Target: ribose 5-phosphate isomerase A from Hypocreomycetidae.

Target sequence: MPCFIYINGYPGIGKLTIAKELQQLLPDSKIYHNHLLIDPIDALVERSSPGYHEMRTGLRRYVLNEIAMSEYTKDKTWIFTDAREACAAGEMGAKDYEAAARKRGVSFISIVLECEIEENIRRAINPARAAKIGAKLTDETILRPILENETIYRFGNETELVLDIMKLSSKEAALRIKEHVDRLAACP

Starting binder: MTKEEQLAKLERVADLLMNGEISAMWLKAGWQQIRTAAPPEYLEDLLKLFQEKYAEYSAQKARKAQ

In silico complex, binder last:
Amino acid sequence: MPCFIYINGYPGIGKLTIAKELQQLLPDSKIYHNHLLIDPIDALVERSSPGYHEMRTGLRRYVLNEIAMSEYTKDKTWIFTDAREACAAGEMGAKDYEAAARKRGVSFISIVLECEIEENIRRAINPARAAKIGAKLTDETILRPILENETIYRFGNETELVLDIMKLSSKEAALRIKEHVDRLAACP
Amino acid sequence: MTKEEQLAKLERVADLLMNGEISAMWLKAGWQQIRTAAPPEYLEDLLKLFQEKYAEYSAQKARKAQ
């Protein structure tokens, strides 16, 4: 049964890798990751530009409407990745995906990926960039307070899975998501 | 681009955060764009401004939660 699967978590936590493993487990599924909606706008304007948010929202809503309404996008399970915080802007962005599922008439299944702050920092800061050691130290100084004081947006409903991936491989995390999706499909 | 211009870009991103128009992760992303363009000698001042603005944001959040 087709559905929308929305994988949300901080950058670096492994969302796309998990999404790719999940796609291997779900026939007739397709991935639409968040960089497909970020990169076109980042190519037009800087994030400091006053119009940046409006452009991002416009593109997201256009694409989500095509995924929700087009004859060419029906009958597939869509796997999304995103990084939306629990704040007004993050909630709006996350809810646009839920609204698209409602328009399509399919289930919306929110997956929140979590791991310990020290591990998230380690994954987000690429150690292979040794020539940019100063950048690595300053990026950690920026990232740590955000991870300490902010949270990922949660829908808070019965179909949502909050998954601690600290001790899970990407394949194991994908299997846990598949099991959750299958459980929901057995009890519509 | 001068240090003053790069600091002004960071202030604009921080203002968006204070107004609720973006998330803290967007402030981080905006800082990363500015830092990547900045000469190394500007980094200390850029970091100090970020820390100041994030502290202001955190204090604002705490007051609204009262």

All structures and binding changes here are computed rather than measured, and reflect how a structure prediction model rates each variant's interface.

## Design 1

The starting binder, the first template, receives L to I at position 16 and K to R at position 61. Predicted affinity decreases. In the template, L16 on helix 1 grazes target R47, and K61 on helix 3 forms a salt bridge with target E150. The variant cannot be placed reliably, and neither change can be singled out. Both are dropped.

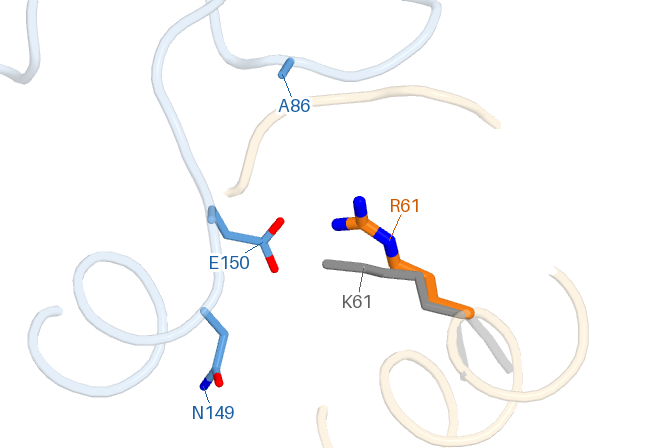
K to R at position 61, overlaid on the template's pose, with the old side chain gray, the new one orange, and target A86, N149 and E150 blue. The close-ups each come from a single predicted structure, whose polar contacts are dashed; only those that persist from model to model count as bonds in the text.

## Design 2

G to V at position 20 ranks lower and is dropped. G20 sits in a loop, just brushing target A88 and A89. The variant's binding position is uncertain, but the loop may need backbone angles that glycine allows and branched valine resists.

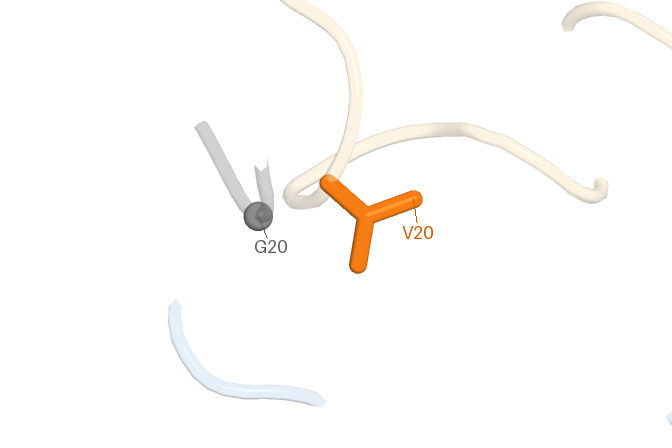
G to V at position 20, overlaid on the template's pose, with no target residue close enough to draw.

## Design 3

L to F at position 43 and S to R at position 58 give a predicted gain. Neither original residue, both on helix 3, touches the target consistently. F43 now rests against target K132, G134 and A135, while R58 meets target N149 and forms a salt bridge with E150. The larger side chains plausibly span gaps, though their shares of the gain are unknown. This becomes the template.

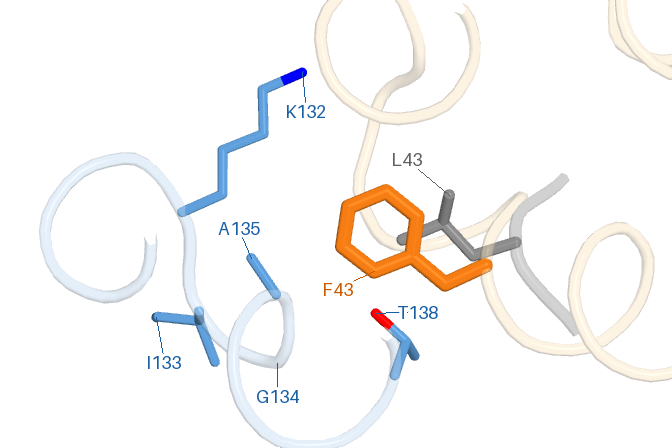
L to F at position 43, beside target K132, G134 and A135.

## Design 4

R to Q at position 58 leaves predicted affinity about the same. Glutamine still touches target N149 and replaces the salt bridge to E150 with a hydrogen bond, suggesting that a long polar side chain suffices without a charge. The template keeps R58.

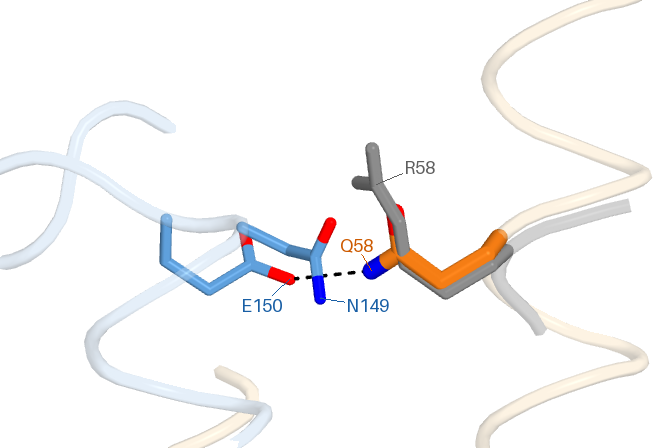
R to Q at position 58, with target N149 and E150.

## Design 5

With M to W at position 25 and W to Q at position 31, the design is expected to be a much weaker binder. On the template's helix 2, M25 nestles against target Y10, P11 and L143, with a backbone hydrogen bond to E85, and W31 covers target T138 and I142. No dependable complex emerges for the variant. Tryptophan may crowd the first site, or glutamine may be too polar for the second. Neither change is kept.

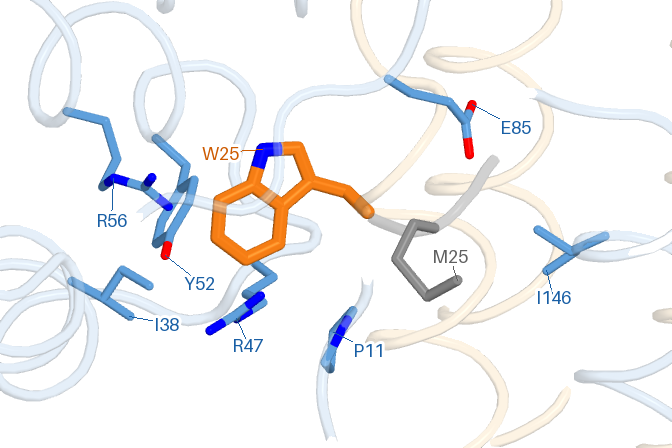
M to W at position 25, overlaid on the template's pose near target P11, E85 and I146.

## Design 6

A to H at position 24 and F to W at position 50 bring a large predicted loss. Binder A24 lies against target I146 and E150 and hydrogen-bonds to E85 through its backbone, while binder F50 touches target I142. Added bulk at either site could disrupt a close fit, although the variant's placement is too uncertain to tell. The template stands.

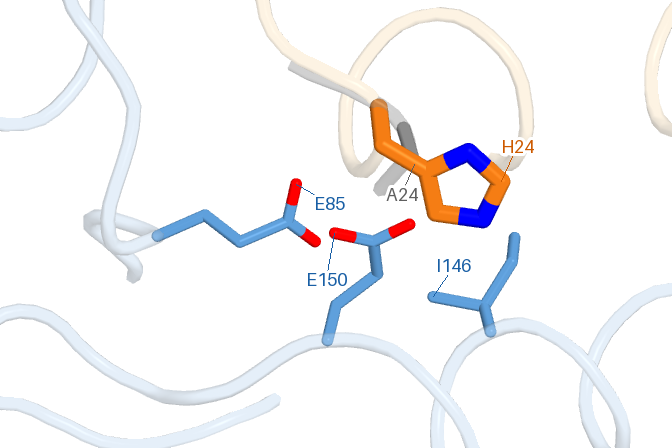
A to H at position 24, overlaid on the template's pose near target E85, I146 and E150.

## Design 7

For P to V at position 40, the predicted effect is neutral. Early in helix 3, proline skims target I133, whereas valine leans on target K132. This exchange of contacts seems to matter little, and P40 stays.

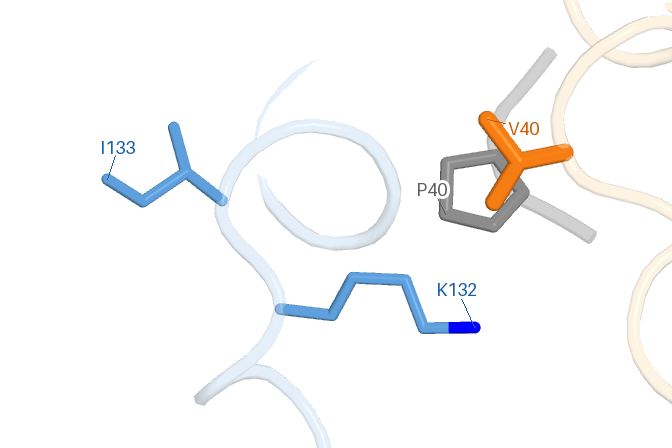
P to V at position 40, beside target K132 and I133.

## Design 8

A to R at position 24 with W to V at position 31 ranks far lower. No binding arrangement is predicted with confidence. Arginine may not fit where alanine meets target I146 and E150, despite complementing the glutamate's charge. Valine may also be too short to replace tryptophan against target T138 and I142. Both changes are dropped.

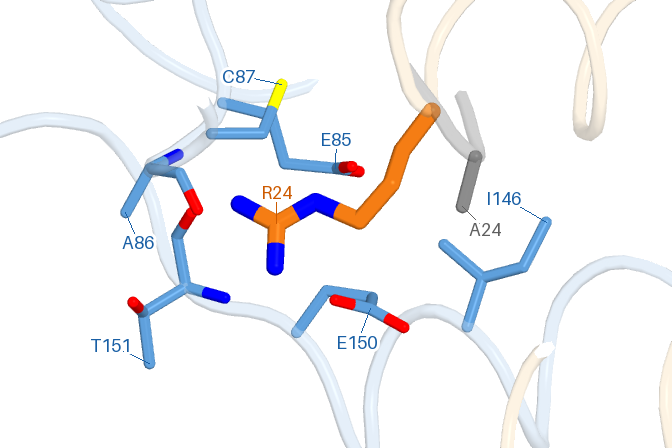
A to R at position 24, overlaid on the template's pose near target E85, I146 and E150.

## Design 9

With L to M at position 16 and T to D at position 36, predicted affinity increases. Where leucine only grazes target R47, flexible methionine settles against target S48. On helix 2, position 36 gives up a backbone hydrogen bond to target K132 and lightly contacts target R129, whose positive charge may suit aspartate. Binder R35 also gains a hydrogen bond to target T138. Either change could be responsible, and both enter the template.

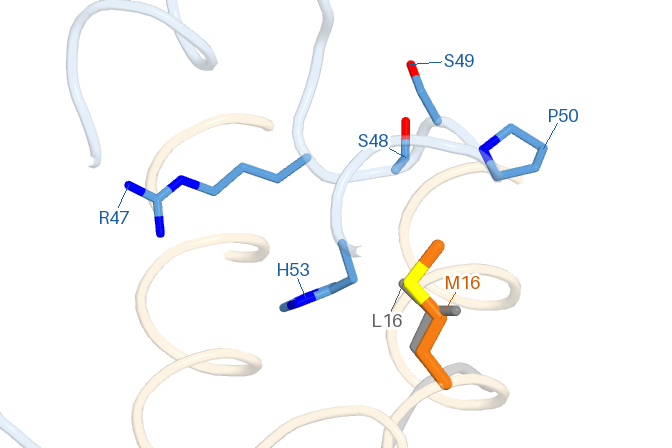
L to M at position 16, near target R47, S48 and H53.

## Design 10

F to Y at position 43 and Y to E at position 57 have a strongly negative predicted effect. In this template F43 only skims target I133, while Y43 contacts target G134 and T138. Binder Y57 lightly touches target C87 and E150, so glutamate there brings two negative charges together. Binder Y54 also loses its hydrogen bond to the backbone of target P145. Repulsion is a plausible cause, but the changes are not separated. Neither is kept.

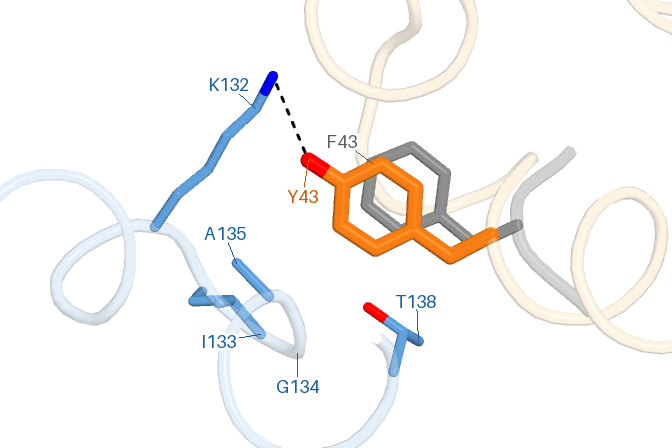
F to Y at position 43, with target I133, G134 and T138.

## Design 11

After Y to M at position 54, predicted affinity decreases sharply. This helix 3 tyrosine lies across target P145, I146 and E150, hydrogen-bonding to E150 and the P145 backbone. Methionine has neither the ring nor the hydroxyl, which probably explains why the variant cannot be placed reliably. Y54 stays.

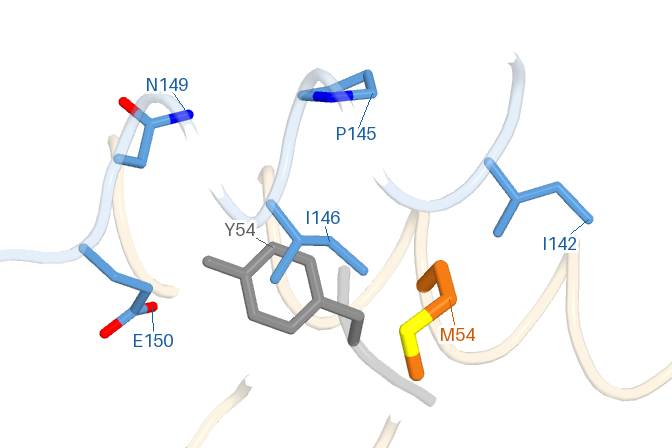
Y to M at position 54, near target P145, I146 and E150.

## Design 12

S to H at position 23 ranks far lower. Serine, in the loop before helix 2, touches target E85. Histidine keeps that contact and adds target C87, while binder W26 shifts from target H53 to R56. These contacts do not clearly explain the loss, though the larger residue may strain the entry to the helix. S23 remains.

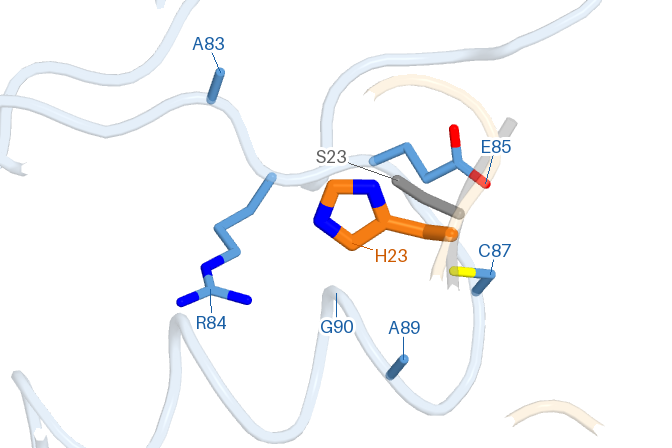
S to H at position 23, beside target E85 and C87.

## Design 13

W to D at position 26 is expected to make a stronger binder. Tryptophan on helix 2 contacts target R47, Y52 and H53, whereas aspartate only brushes R47, so packing does not explain the gain. A small acidic residue may suit the positive charge of target R47 and nearby R56 better than a bulky ring. D26 joins the template.

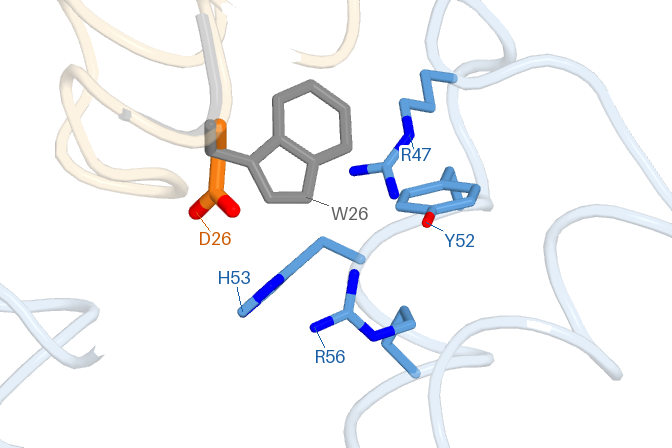
W to D at position 26, with target R47, Y52, H53 and R56.

## Design 14

For K to R at position 28 and W to F at position 31, the predicted effect is positive. Both helix 2 positions keep their target partners: I142, L143 and I146 for position 28, and T138 and I142 for position 31. Elsewhere, binder I22 meets target H53, binder F43 reaches target A135, and binder D36 makes a backbone hydrogen bond to target K132. Together the changes may let the binder seat better, and both are carried forward.

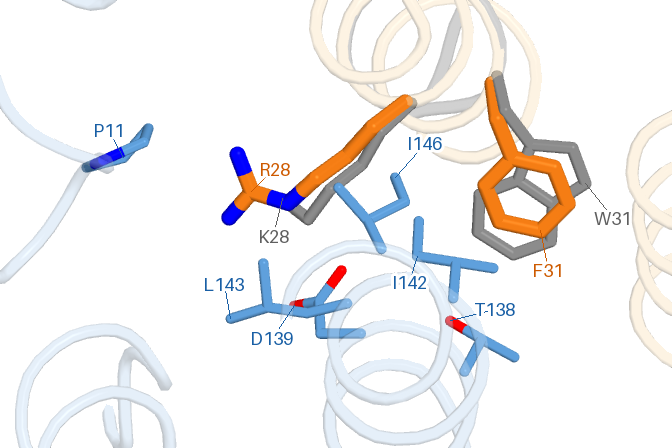
K to R at position 28 and W to F at position 31, with target T138, I142, L143 and I146.

## Design 15

E to D at position 11 with F to N at position 43 ranks about level with the template. Position 11 on helix 1 makes no consistent target contact either way. F43 lies against target K132, G134, A135 and T138, whereas asparagine merely grazes I133 and T138. The ring appears dispensable here, perhaps offset by a new contact between binder Q32 and target I142. The template is unchanged.

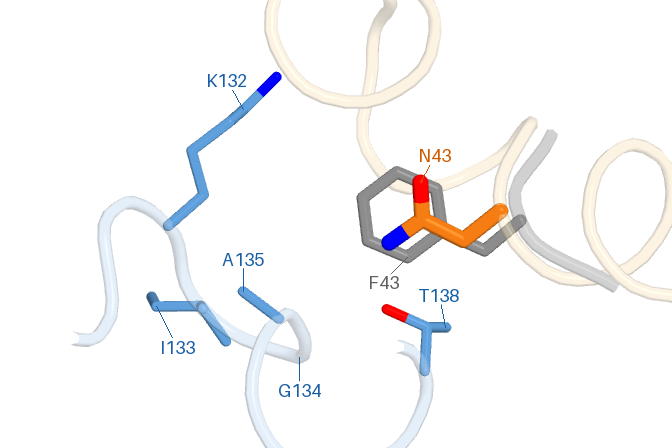
F to N at position 43, near target K132, I133, A135 and T138.

## Design 16

K to Q at position 9 makes little difference to predicted affinity. On helix 1, lysine's salt bridge with target E46 becomes a hydrogen bond, and contact with target S48 persists. A neutral polar partner seems sufficient. K9 is retained.

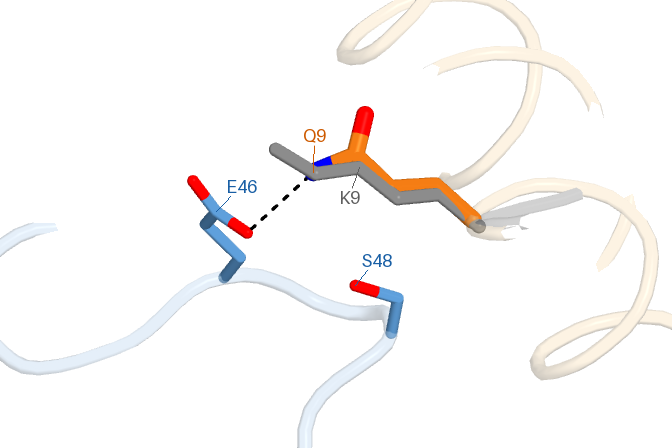
K to Q at position 9, with target E46 and S48.

## What the predictions favor

Design 14 is the best overall and is expected to be a far stronger binder than the start. It carries M16, D26, R28, F31, D36, F43 and R58.

Final binder: MTKEEQLAKLERVADMLMNGEISAMDLRAGFQQIRDAAPPEYFEDLLKLFQEKYAEYRAQKARKAQ

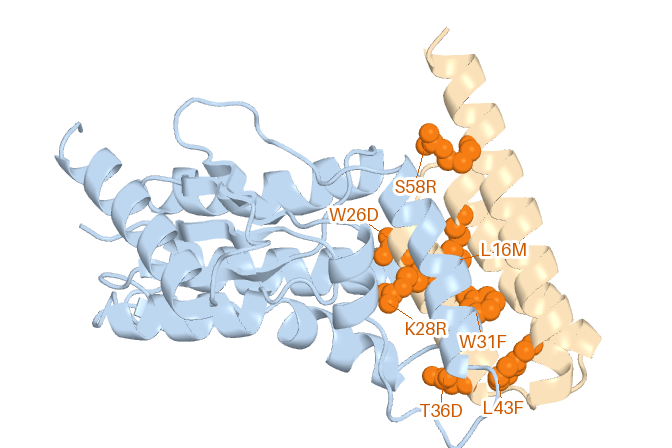
The final complex, with the target pale blue, the binder pale orange, and side chains that differ from the start as orange spheres.

The modelled interface centers on binder helices 2 and 3 covering the target's hydrophobic I142, L143, P145 and I146. The clearest preferences, from single changes, are tyrosine at binder position 54 for packing and hydrogen bonds, small serine at 23, and aspartate over tryptophan at 26. Paired changes support, less directly, alanine at 24, methionine at 25, arginine at 28, and phenylalanine at 31 and 50.

Around this core, the predictions favor complementary polar partners: binder R58 and K61 for target E150, binder R35 for target D139, binder D36 for target R129, and binder K9 for target E46. Glutamine serves about as well at 9 or 58. Binder M16 and F43 add peripheral packing, though position 43 also tolerates asparagine.

The predictions disfavor replacing the loop glycine at 20 with valine, adding bulk at 23, or losing the tyrosine at 54. With less certainty, they also argue against large residues at 24, tryptophan at 25 or 50, a nonaromatic residue at 31, and an acidic residue at 57 beside target E150.